# Editing a minibinder against a SgcJ/EcaC family oxidoreductase

The binder covers a surface made mostly of β-strands on a SgcJ/EcaC family oxidoreductase from Myxococcia. Nonpolar and aromatic side chains make up much of this surface, with charged residues and loops around them. The starting design, a 65-residue minibinder, meets it with its second and third helices.

Target sequence: MTNEAKDLKAIERLREADVAASKAYDAEGLAALFTDDAVALGPGQPPVRGIAAIRAGLRRMVASLDIEVLDYKETFEETLLFGDTAVEWGRIEGTERPRGGVEVSTSRVHVMRVLRRLPDGSWRIHRTIYAPAAAQEDR

Starting design: MTKEELKDYLKTFYGGLGKPVSDELVEVFTDLFFRLYDIPEDEDADPDDIEKLMDLIEPEVDREN

In silico complex, binder last:
Amino acid sequence: MTNEAKDLKAIERLREADVAASKAYDAEGLAALFTDDAVALGPGQPPVRGIAAIRAGLRRMVASLDIEVLDYKETFEETLLFGDTAVEWGRIEGTERPRGGVEVSTSRVHVMRVLRRLPDGSWRIHRTIYAPAAAQEDR
Amino acid sequence: MTKEELKDYLKTFYGGLGKPVSDELVEVFTDLFFRLYDIPEDEDADPDDIEKLMDLIEPEVDREN
Repeated sequence: MTNEAKDLKAIERLREADVAASKAYDAEGLAALFTDDAVALGPGQPPVRGIAAIRAGLRRMVASLDIEVLDYKETFEETLLFGDTAVEWGRIEGTERPRGGVEVSTSRVHVMRVLRRLPDGSWRIHRTIYAPAAAQEDR
Repeated sequence: MTKEELKDYLKTFYGGLGKPVSDELVEVFTDLFFRLYDIPEDEDADPDDIEKLMDLIEPEVDREN
């Protein structure tokens, strides 16, 4: 197996961990996906810099949501590998309903990420930027 | 700035700082950035979004310098 093939497999494991933690609304699992000095860039929000701020934001998000996640899917259109760095873009689509409710809604955002390989061969999100999908005017 | 203008800007900006950026890095980050926001190649990117692109690319420029 080539070094590139090993890296792509490890990136797939990162994506699988991301999907699993997202479906479970597991703030600690989500935080574990990032490097210590990561930056997250959301639409209309100031940058969230460093793992402490990212973890705090994820904990607040999870604590404030009163929804049931029915489906969560990431689709990456392109992933380009440069040694210990990868750059990718795609979309994230989710299906949810209010807890105790029946009305199902869907959501879609575009994402671009810079991924970094750690010394142990695992991969983490070093930079992530979320962009609104064309059908969403304001959040 | 359009896509090609932004590529030229990044090369000039970082070159002027003594941090030359490779054509490959500029091409990849700018192309994916325009796809991320679904911006046609001949239309201008939002200046606030360009600032976010610079947050994305800067560590990679620094690693090469």

All structures and binding effects described here come from computation rather than measurement. Each step is compared with the baseline, the best design up to that point.

## 1. R63N

Binder R63, in helix 3, forms a salt bridge with target D84 and lies against target R116 despite their like charges. With R63N, the design is far inferior by the score. No reliable bound arrangement is predicted. Asparagine is short and neutral, so the likely cost is the charge pairing with D84.

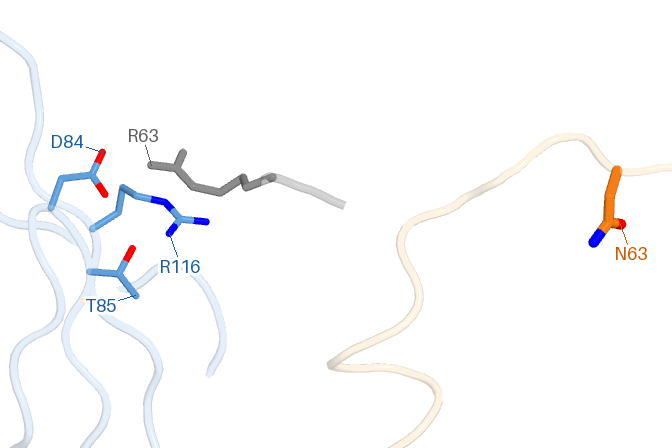
R63N overlaid on the earlier pose near target D84, T85 and R116, with the old side chain gray, the new one orange and target residues blue. These views use one predicted model apiece and draw its polar contacts as dashes; the text goes by what most predictions agree on, which may be fewer bonds.

## 2. R63Q

R63Q replaces the same arginine, the partner of target D84 and neighbor of R116, with a longer amide. By the score, this variant is far inferior to the baseline. Its placement is also uncertain, which suggests that extra length does not make up for the missing charge.

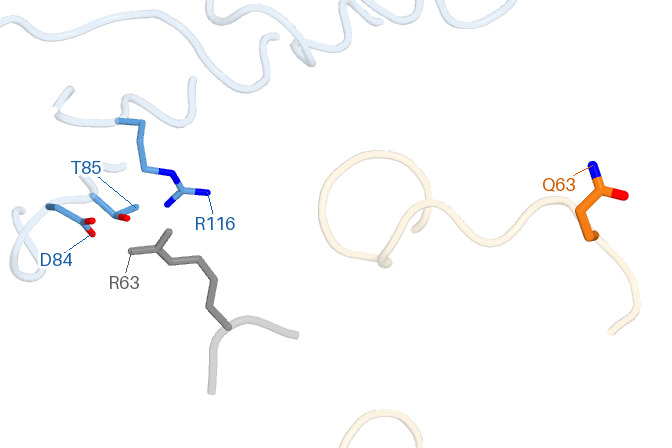
R63Q overlaid on the earlier pose, with target D84, T85 and R116.

## 3. E24H and L32E

Both edits lie in helix 2, where E24 rests on target F82 and L32 sits against target V87, E88, W89 and M112. The pair proves far inferior by the score. The binder has no dependable position on the target. A carboxylate at 32 would be costly to bury in this largely nonpolar patch, although the two edits cannot be separated.

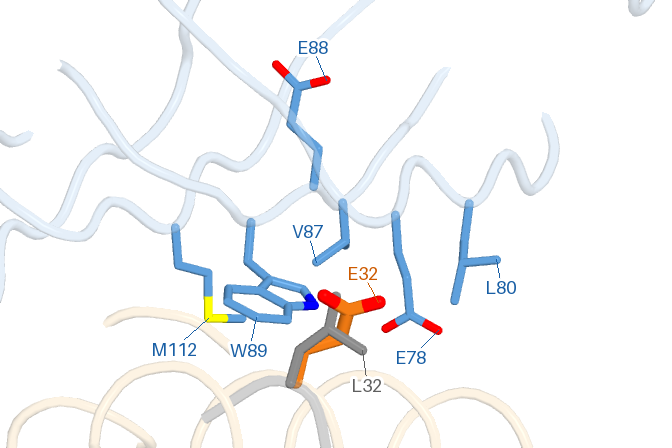
L32E with target E78, L80, V87, E88, W89 and M112.

## 4. L36M and R63Y

Binder L36, in helix 2, contacts target H110, V111, M112, I129 and A131 and makes a backbone hydrogen bond with H110. L36M is combined with R63Y, which replaces the partner of target D84. The score places the result far below the baseline. No convincing complex emerges. Losing the charge at 63 could be enough, so the effect of methionine remains unknown.

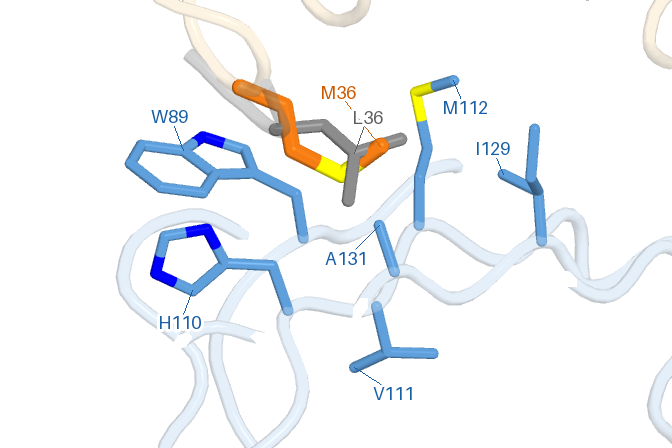
L36M with target W89, H110, V111, M112, I129 and A131.

## 5. L56I and P59F

In helix 3, L56 lies on target M112 and I129, while P59 only grazes target R116, H126 and R127. Together the edits are far inferior by the score.

I56 touches target L41, R127 and I129, and F59 rests on R127. Binder R35 stops packing against target E78, and two hydrogen bonds disappear: binder D55 to target R127, and binder E60 to target T85. The bulky ring may displace the helix, but neither edit is tested alone.

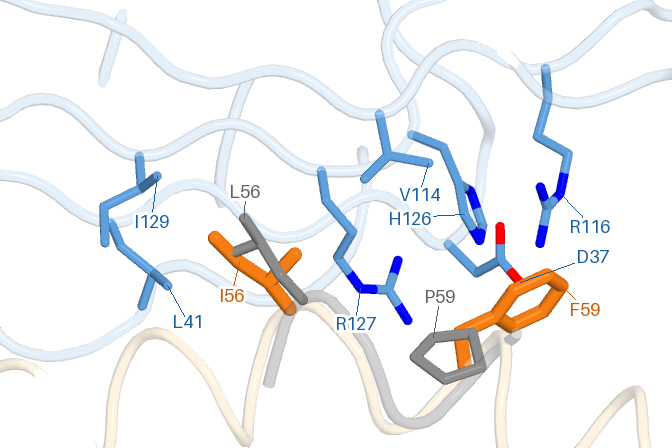
L56I and P59F with target D37, L41, V114, R116, H126, R127 and I129.

## 6. R35K

Binder R35, in helix 2, lies against target E78 and W89 and forms a salt bridge with E78. R35K is superior by the score and becomes the baseline.

Lysine keeps both the salt bridge and the W89 contact, and binder P59 now settles against target R127. The slimmer cation may let the binder seat more comfortably, though such similar contacts do not fully explain the gain.

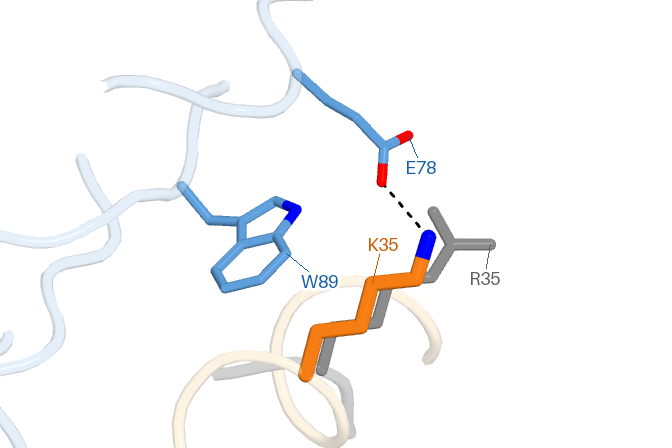
R35K with target E78 and W89.

## 7. R63Q with K35 in place

In this baseline, R63 hydrogen-bonds to target T85 as well as pairing with D84 and touching R116. R63Q gives a design that is far inferior by the score. The bound arrangement is again unresolved, consistent with a need for positive charge near D84 whether position 35 holds arginine or lysine.

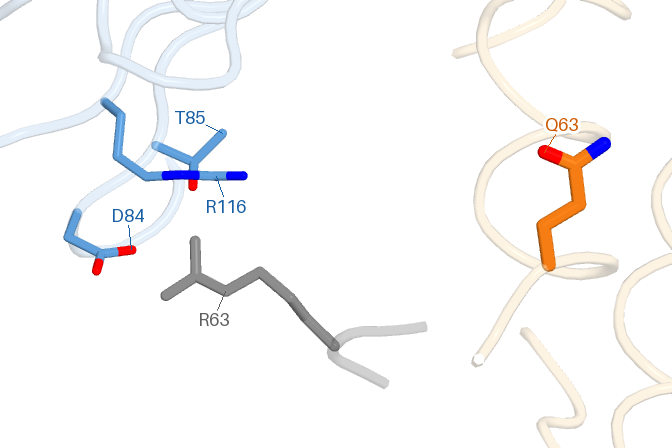
R63Q overlaid on the earlier pose beside target D84, T85 and R116.

## 8. F33L

Binder F33, in helix 2, makes only marginal contact with target M112. The score rates F33L inferior to the baseline. Leucine brushes M112 just as lightly, so the interface contacts offer no explanation. The ring may instead support the binder's own fold.

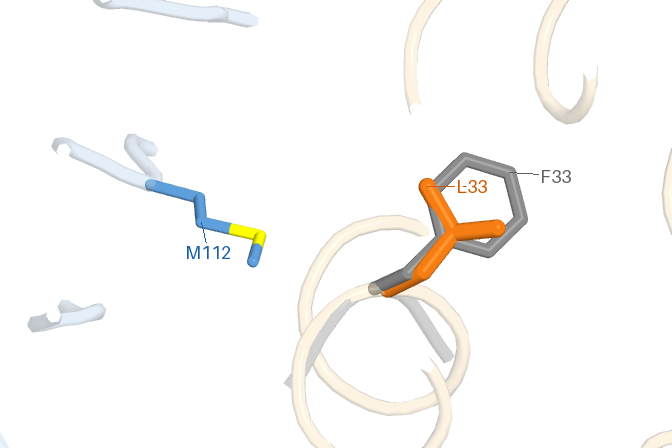
F33L with target M112.

## 9. F29G

The ring of F29, also in helix 2, covers target V87, M112 and V114. With glycine there, the design is far inferior by the score. The prediction settles on no trustworthy placement. Glycine probably leaves this hydrophobic patch unfilled and may also loosen the helix.

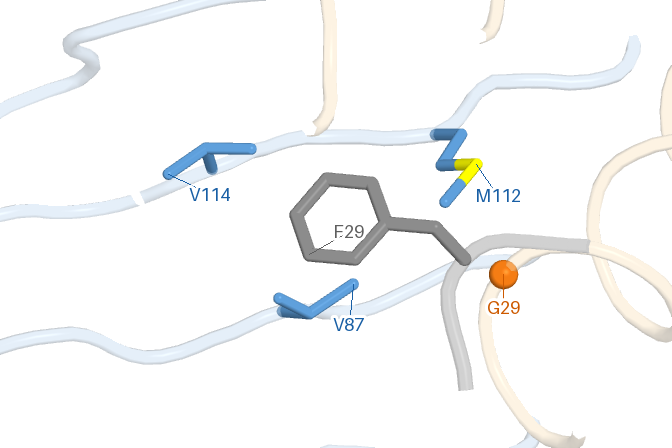
F29G with target V87, M112 and V114.

## 10. E60R

E60R reverses the charge of a helix 3 residue that forms a salt bridge with target R116. By the score, the variant is far inferior. No well-defined complex is predicted. Attraction to R116 presumably turns into repulsion, in a region that already holds binder R63.

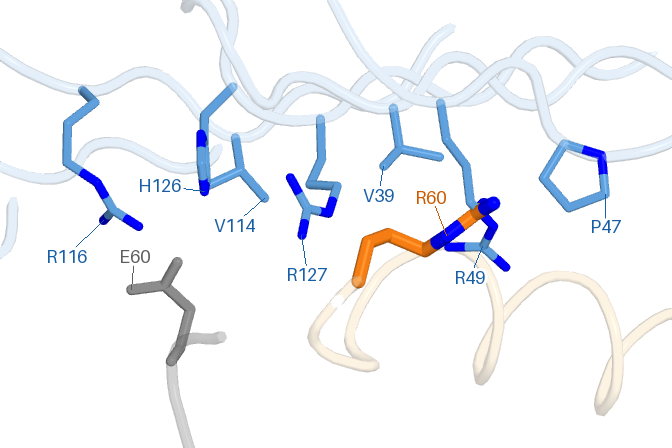
E60R overlaid on the earlier pose, with target V39, P47, R49, V114, R116, H126 and R127.

## 11. L32G and K52V

Binder L32 contacts target V87, E88, W89 and M112, while K52, in helix 3, lies along target L41 and I129. This combination is inferior by the score.

G32 only skims W89 and M112, and V52 keeps I129 alone. The salt bridges from binder K35 and D55 to target E78 and R49 are lost, as is the contact of binder Y37 with target I129. Binder L25 reaches target F82, and binder D31 approaches the like-charged target E78. The smaller side chains probably let the binder shift, with each edit's share unknown.

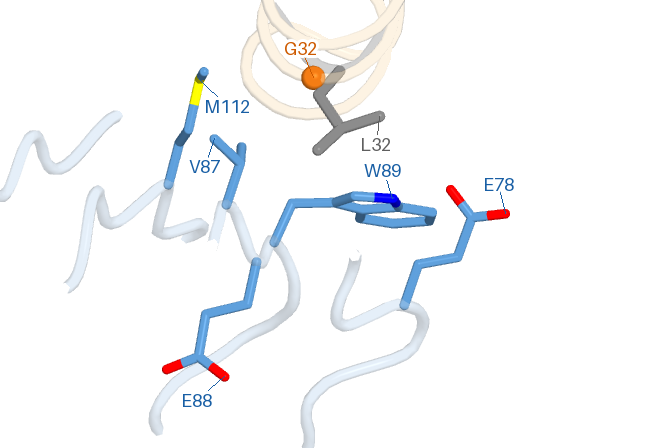
L32G with target E78, V87, E88, W89 and M112.

## 12. Y37W

Binder Y37, in helix 2, rests on target I129 and A131. Y37W turns out far inferior by the score.

Tryptophan touches target A131 and P132 but leaves I129. Binder K52 loses target L41, and binder D31 comes close to target E78. The larger ring may fit poorly here and push the binder into a less favorable position.

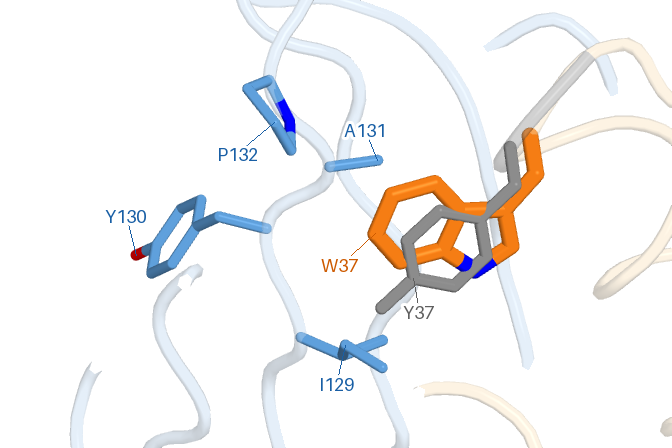
Y37W with target I129, Y130, A131 and P132.

## 13. D55E and L56I

In helix 3, D55 touches target L41, forms a salt bridge with R49 and makes a backbone hydrogen bond with R127. Its neighbor L56 contacts target M112, V114, R127 and I129. By the score the double edit is superior, and it is carried forward with K35.

E55 keeps R49 and L41 and adds target V39, without the hydrogen bond. I56 retains all of leucine's partners. Binder Y37 loses target I129, and binder P59 loses target R127. Glutamate's extra methylene may improve packing while preserving the charge pair, but credit belongs to the edits jointly. L56I also appears in step 5, so its effect may depend on the edits accompanying it.

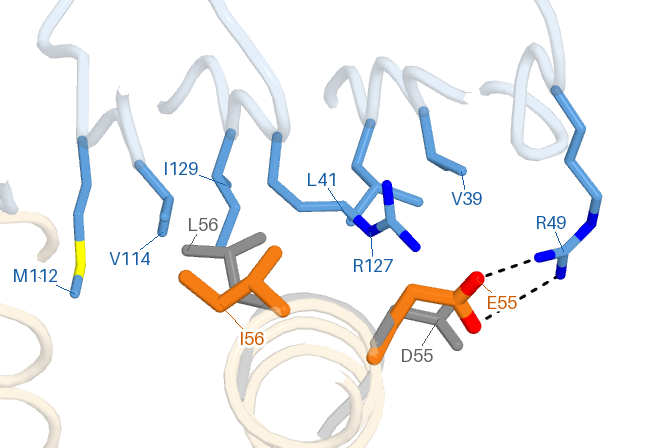
D55E and L56I with target V39, L41, R49, M112, V114, R127 and I129.

## 14. V28T

Binder V28, in helix 2, sits on target L80 and F82. V28T is about level with the baseline by the score, and valine stays. Threonine keeps F82 but loses L80. Its similar branched shape probably suffices at this spot.

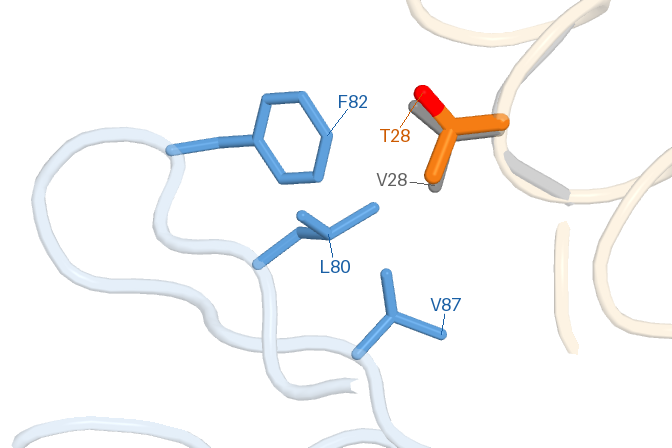
V28T with target L80, F82 and V87.

## 15. K52R and E60H

Binder K52 now hydrogen-bonds to the backbone of target G42 and lies against L41 and I129, while E60 pairs with target R116. The two edits leave the design far inferior by the score.

R52 keeps lysine's contacts and adds a hydrogen bond to the L41 backbone, but H60 has no stable partner. Binder V28, L32 and I56 lose target L80, E88 and V114, respectively. The missing salt bridge is a plausible cause, in line with step 10, although R52 may contribute.

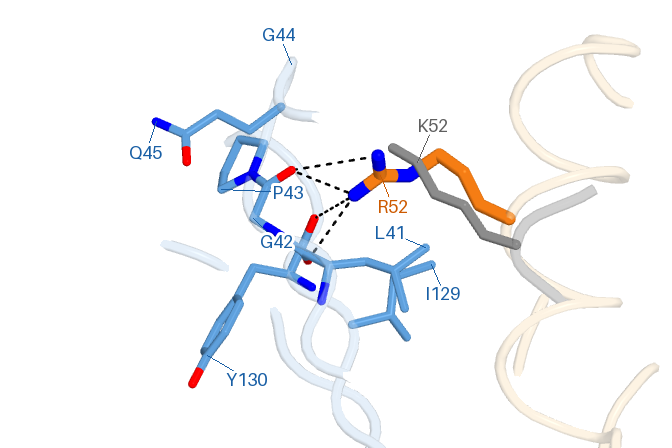
K52R with target L41, G42, P43, G44, Q45, I129 and Y130.

## 16. V28N and L36K

Binder V28 contacts target L80 and F82, and L36 occupies the site formed by target H110, V111, M112, I129 and A131. The score marks this variant as far inferior. Its position on the target cannot be assigned with confidence. Burying lysine in a mainly nonpolar site is a likely penalty, but asparagine at 28 may add to it.

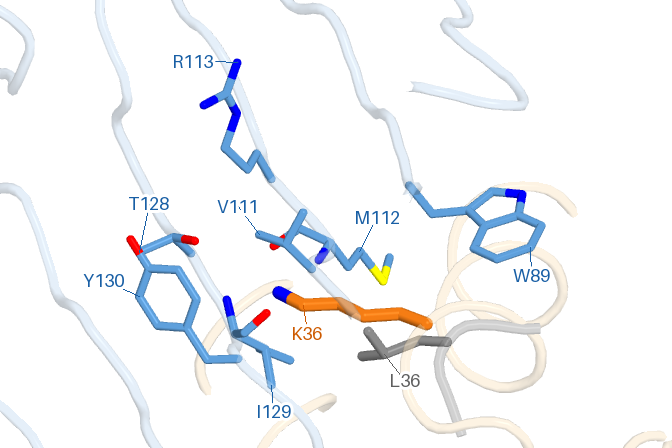
L36K overlaid on the earlier pose, with target W89, V111, M112, R113, T128, I129 and Y130.

## The final design and what the predictions favor

The best design comes from step 13 and carries R35K, D55E and L56I. It is far superior to the start by the score, and its interface is predicted with confidence.

Final design: MTKEELKDYLKTFYGGLGKPVSDELVEVFTDLFFKLYDIPEDEDADPDDIEKLMEIIEPEVDREN

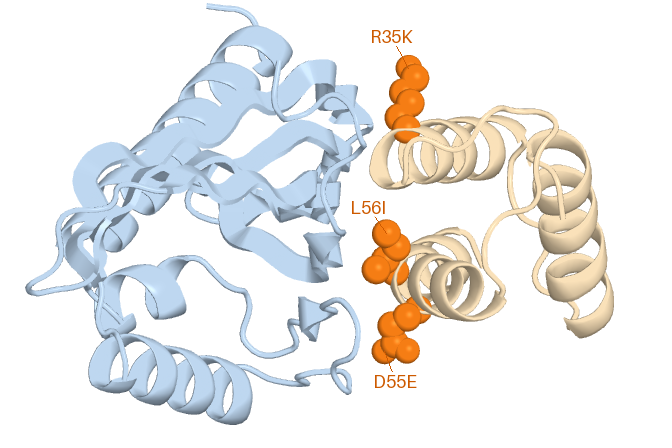
The final complex, with the target pale blue, the binder pale orange and the side chains that differ from the start as orange spheres.

The predictions favor a hydrophobic center, with binder F29, L32, L36 and I56 gathered around target M112 and its strand neighbors. Only F29 is tested alone, so the evidence for the others is less direct. Nearby, phenylalanine is preferred to leucine at binder position 33, and tyrosine to tryptophan at 37. Position 28 accepts valine or threonine against target F82.

Around this center, the predictions favor complementary charges: binder K35 for target E78, E55 for R49, E60 for R116 and R63 for D84. Binder K52 adds packing and a hydrogen bond to the target's G42 backbone. The retained edits all preserve charge or hydrophobic character while adjusting shape. The changes to avoid are neutralizing R63, removing the negative charge at 60, cutting the central side chains down to glycine and, probably, placing a charge at 32 or 36.